Interviewer: This site mixes exposed hydrophobic side chains with polar and acidic ones, so a binder must cover greasy surface without stranding polar groups. The target is a VapC family toxin from a Verrucomicrobiae bacterium, and the binder is an antibody Fv, with heavy (HC) and light (LC) chains each numbered sequentially.

Target: MEGTFRRRIDEGNPVGDMTLIDTNILIDIWTQDPNWYQWSSGEFGNCLAAGEVAINPVIAAELSLGFSSETDFQSALALANLIRLDLPFGASFRAGEAYKIYRKRGGRKTSTLPDFFIGAHAELSGIPILTRNPSGFQTYFPRVALISPKLVPAPETTRP

Starting Fv: VH: EVQLLESGGGLEQPGGSLRLSCVVSGFSLGALNMNWVRQAPGKGLEWVAIISVYEGRIYHADSVKGRFTISRDDSKNTLFLQMNNLRAEDTAVYYCTTSPLFVTSQWGDFWGQGTLVTVSS VL: DIVMTQSPLSLPVSPGEPASISCRSTQSLLSNGRNYLDWYLQKPGQSPQLLIYLASNRASGVPDRFSGSGSGTYFTLKISRVEAEDFGVYYCVQNLQRLRTFGQGTKLEIK

Designer: All structures and binding outcomes here are computed, not measured.

Interviewer: What does the first trial, HC F102->D/V103->P, do?

Designer: It is predicted to diminish binding. HC F102 touches target L26, I29, F44 and A80; aspartate keeps only F44, probably a poor setting for a charge. Proline retains target Y37 and adds S41.

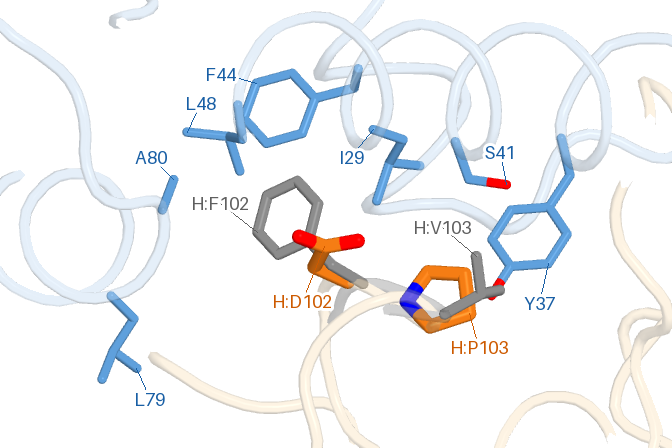
HC F102->D/V103->P near target I29, F44 and A80, with old side chains gray, new ones orange and target residues blue. In every panel, a dashed line is a polar contact in that particular model; a bond that most other predictions lack is treated as absent in the text.

Interviewer: And HC F102->Y/V103->P?

Designer: This pair is predicted to boost binding and becomes the incumbent. Tyrosine lies against target I29, F44, L79 and A80, hydrogen-bonding to W30 and the A76 backbone. Both trials share the proline, so tyrosine accounts for the advantage over aspartate.

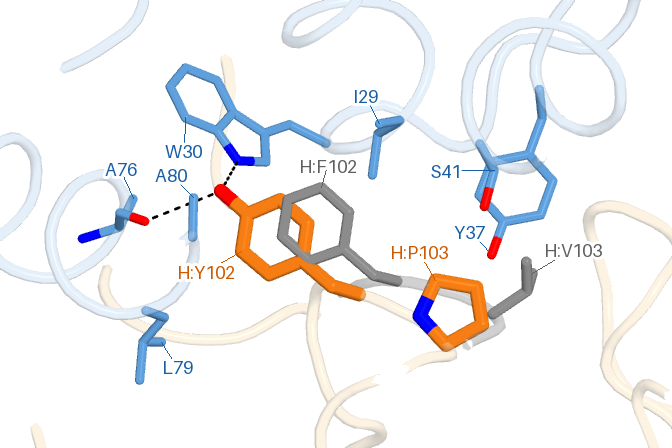
HC F102->Y/V103->P near target W30, A76 and L79.

Interviewer: HC S52->F/LC R34->Y?

Designer: Predicted binding holds steady, so the incumbent stays. Phenylalanine covers target T31 and Q32, where serine only grazed the surface. Tyrosine trades a hydrogen bond to target G42 for bonds to N46.

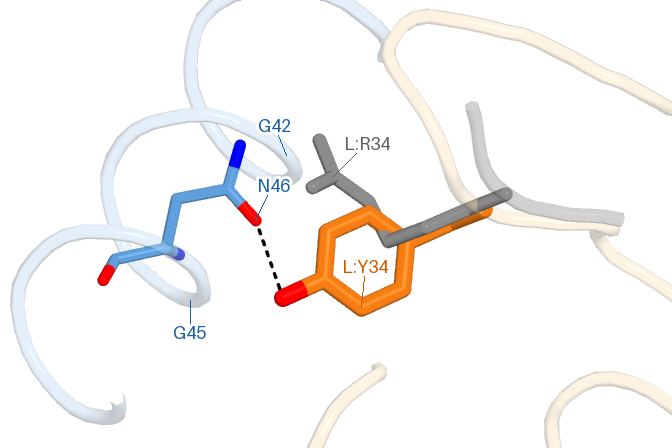
LC R34->Y near target G42, G45 and N46.

Interviewer: What about HC S52->F/V53->L?

Designer: It is predicted to boost binding and is carried forward. Phenylalanine again covers target T31 and Q32, while leucine keeps valine's partners, W30 and F67. The longer chain may fit those rings better, though the contacts don't show it.

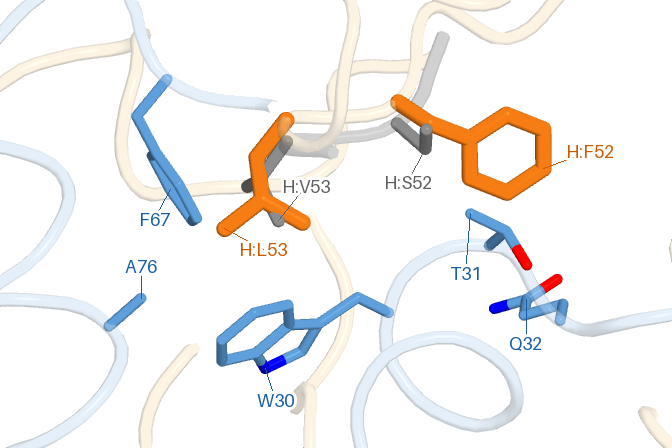
HC S52->F/V53->L near target W30, T31, Q32 and F67.

Interviewer: HC Y54->D/LC L96->Y?

Designer: These are predicted to diminish binding. HC Y54 spans target I27, W30, T31, G66 and F67, and aspartate retains only T31. LC 96 keeps its contacts with target Q38, so the lost ring is the likelier cause.

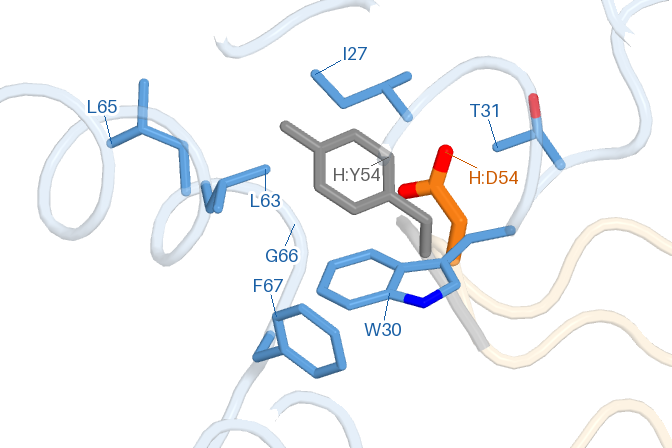
HC Y54->D near target I27, W30, T31 and F67.

Interviewer: How does LC S31->A/R34->K fare?

Designer: Binding is predicted to stay level. Alanine still touches target Q38. Lysine preserves arginine's hydrogen bond to target N46, though not the one to the G42 backbone.

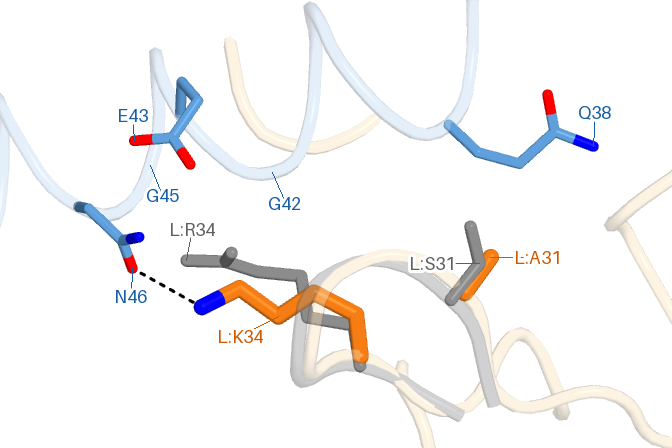
LC S31->A/R34->K near target Q38, G42 and N46.

Interviewer: HC S28->R/Y102->L?

Designer: Again, little predicted change. Arginine turns a hydrogen bond with target D72 into a salt bridge. Leucine gives up tyrosine's hydrogen bonds but makes contact with target I29, S41 and F44. Gain and loss may cancel.

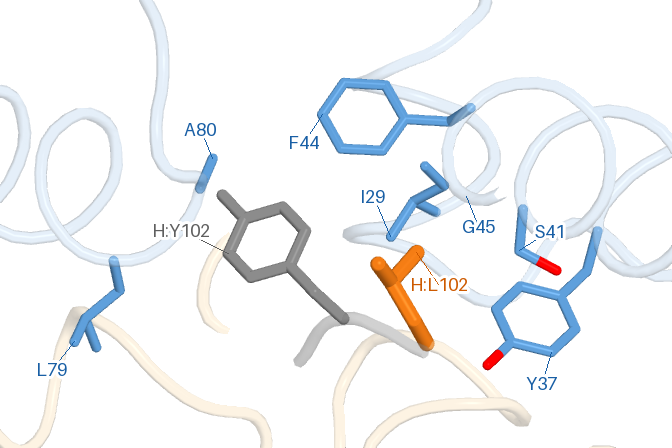
HC Y102->L near target I29, S41 and F44.

Interviewer: And HC G30->S/F52->I?

Designer: Predicted binding is essentially unchanged. Serine gains a hydrogen bond to target D72 as HC S28 loses its own. Isoleucine keeps target T31 but lets go of Q32.

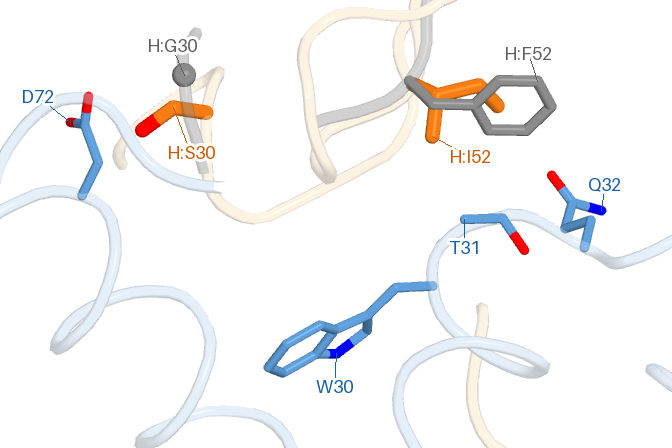
HC G30->S/F52->I near target T31, Q32 and D72.

Interviewer: HC G30->L/Y102->K?

Designer: That is predicted to diminish binding sharply. Lysine loses tyrosine's contacts with target I29 and W30, putting a charge beside hydrophobic surface. Leucine only brushes target D72, and HC S28 loses its bond there. Either substitution could be responsible.

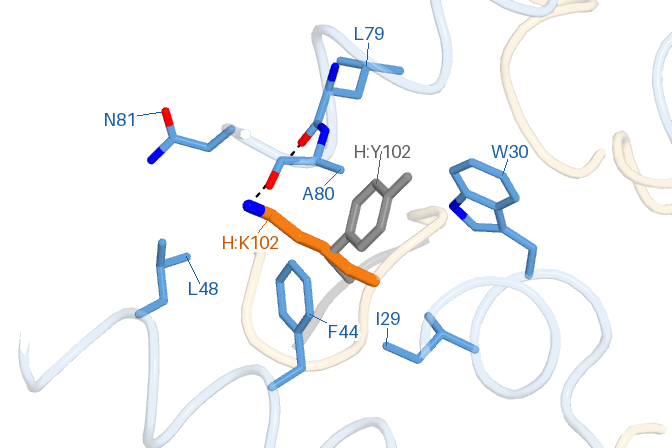
HC Y102->K near target I29, W30, L79 and A80.

Interviewer: What happens with HC T104->V/LC L96->F?

Designer: The pair is predicted to boost binding and becomes the incumbent. Threonine hardly reached the target, but valine settles against its L26, I29, F44 and A80 and makes a backbone hydrogen bond with N81, suggesting that the loop shifts. Phenylalanine keeps leucine's contacts with target Q38. Valine's burial is a plausible cause, but isn't isolated.

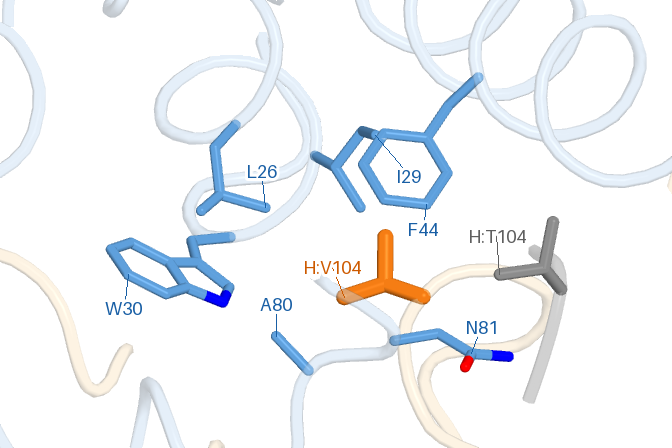
HC T104->V near target L26, I29, F44 and A80.

Interviewer: LC S31->K/R34->N?

Designer: Predicted binding barely moves. Lysine maintains contact with target Q38. Asparagine loses arginine's hydrogen bonds to target G42 and N46, which suggests they contribute little.

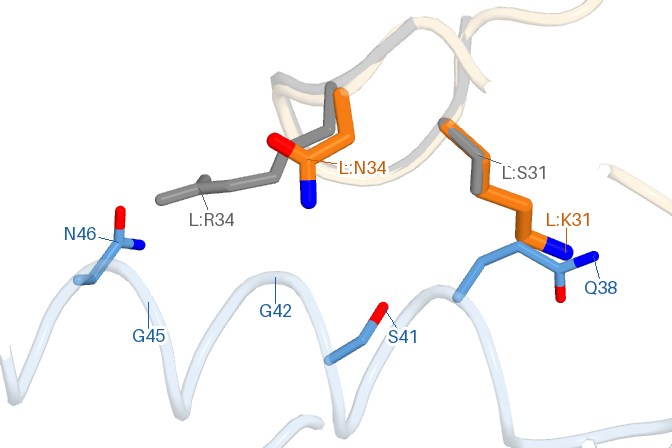
LC S31->K/R34->N near target Q38, G42 and N46.

Interviewer: HC Q106->Y/LC S31->D?

Designer: Together they are predicted to diminish binding. Tyrosine, like glutamine, only skims target N81, and aspartate still touches Q38. HC N33 loses a hydrogen bond to the target's W30 backbone, but the contacts offer no clear explanation.

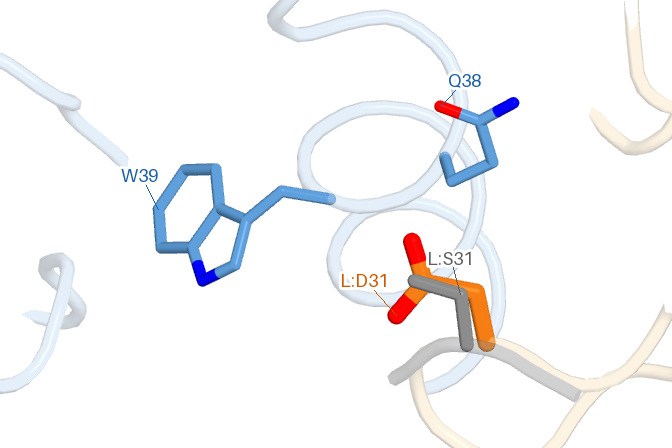
LC S31->D near target Q38 and W39.

Interviewer: And LC N32->L/Y36->G?

Designer: This is predicted to diminish binding. Leucine stays against target W39 but lacks asparagine's hydrogen bonds to its backbone and to E43. Glycine forfeits tyrosine's contacts with target Y37, Q38 and S41. Both losses may matter.

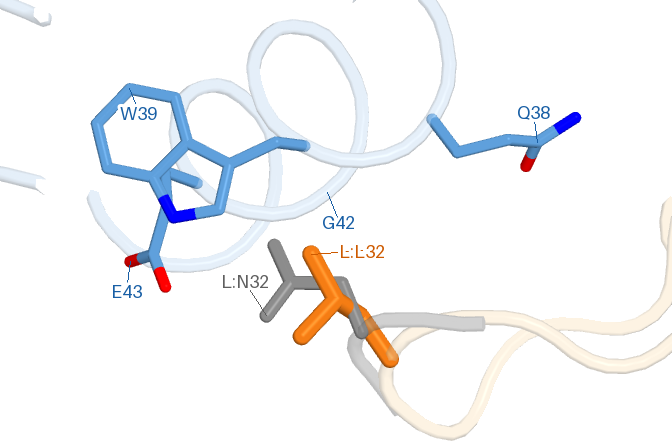
LC N32->L near target W39 and E43.

Interviewer: HC G30->Y/LC S31->T?

Designer: They are predicted to diminish binding greatly. Threonine keeps target Q38. Tyrosine presses against target D72, where glycine barely reached, while HC F27 loses target S75 and L79. As with leucine, bulk at HC 30 may disturb the loop.

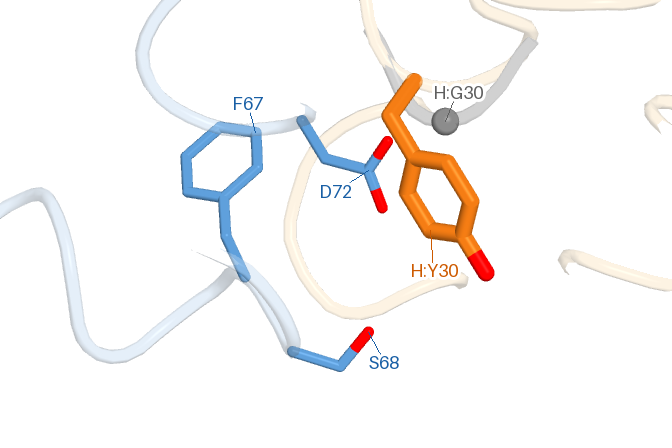
HC G30->Y near target F67, S68 and D72.

Interviewer: What of HC V104->L/LC R34->E?

Designer: The prediction is about the same as for the incumbent. Leucine keeps valine's hydrophobic partners without the bond to target N81. Glutamate makes no lasting contact, again suggesting that the arginine is dispensable.

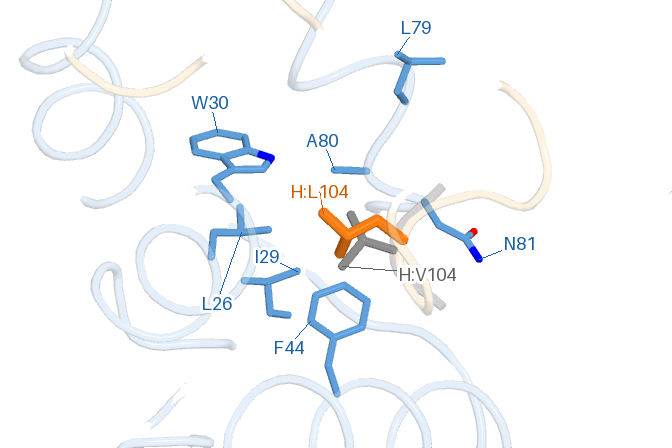
HC V104->L near target L26, I29, F44 and A80.

Interviewer: HC Y54->D/LC R34->H?

Designer: This pair is predicted to diminish binding severely. Histidine preserves the hydrogen bonds to target G42 and N46. Aspartate again keeps only target T31, losing tyrosine's broad packing and its bond to the L63 backbone, probably the main cost.

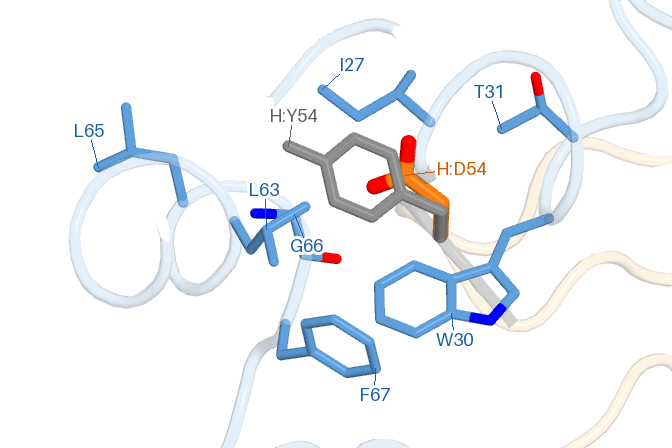
HC Y54->D near target W30, T31, L63 and F67.

Interviewer: HC Y54->H/LC Y36->F?

Designer: It is predicted to diminish binding. Histidine retains most of tyrosine's partners but loses target L63. Phenylalanine stays in contact yet no longer hydrogen-bonds to target Q38 or S41. Either missing hydroxyl could matter.

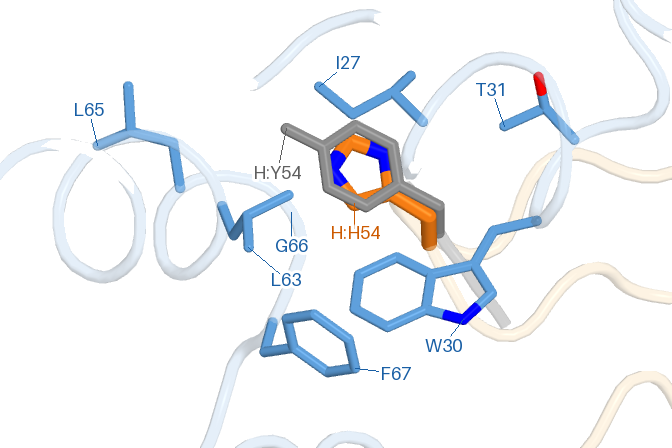
HC Y54->H near target I27, W30, L63 and F67.

Interviewer: Which design comes out best overall?

Designer: The one carrying HC S52->F/V53->L/F102->Y/V103->P/T104->V/LC L96->F. It is predicted to boost binding greatly over the start, with a confidently modelled interface.

Final Fv: VH: EVQLLESGGGLEQPGGSLRLSCVVSGFSLGALNMNWVRQAPGKGLEWVAIIFLYEGRIYHADSVKGRFTISRDDSKNTLFLQMNNLRAEDTAVYYCTTSPLYPVSQWGDFWGQGTLVTVSS VL: DIVMTQSPLSLPVSPGEPASISCRSTQSLLSNGRNYLDWYLQKPGQSPQLLIYLASNRASGVPDRFSGSGSGTYFTLKISRVEAEDFGVYYCVQNFQRLRTFGQGTKLEIK

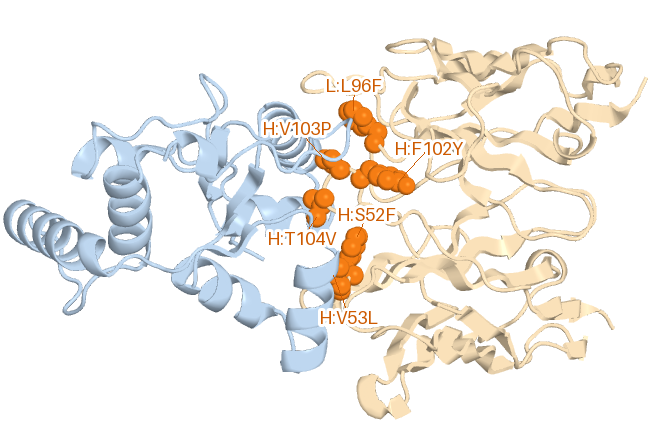
The final complex, with the target pale blue, the binder pale orange and side chains that differ from the start as orange spheres.

Interviewer: What does this target want from a binder?

Designer: The predictions favor covering two hydrophobic patches. Target L26, I29, F44 and A80 take a nonpolar side chain, valine or leucine at HC 104, a job first done by HC 102. Around target W30, T31 and F67, they favor tyrosine at HC 54, supported by leucine at 53 and a hydrophobic residue at 52.

Along target Y37 to E43, they favor keeping LC N32 and Y36 with their hydrogen bonds, while LC 34 tolerates varied side chains. Because substitutions came in pairs, individual blame is an inference, but the predictions argue against charge at HC 102, aspartate at HC 54 and bulk at HC 30.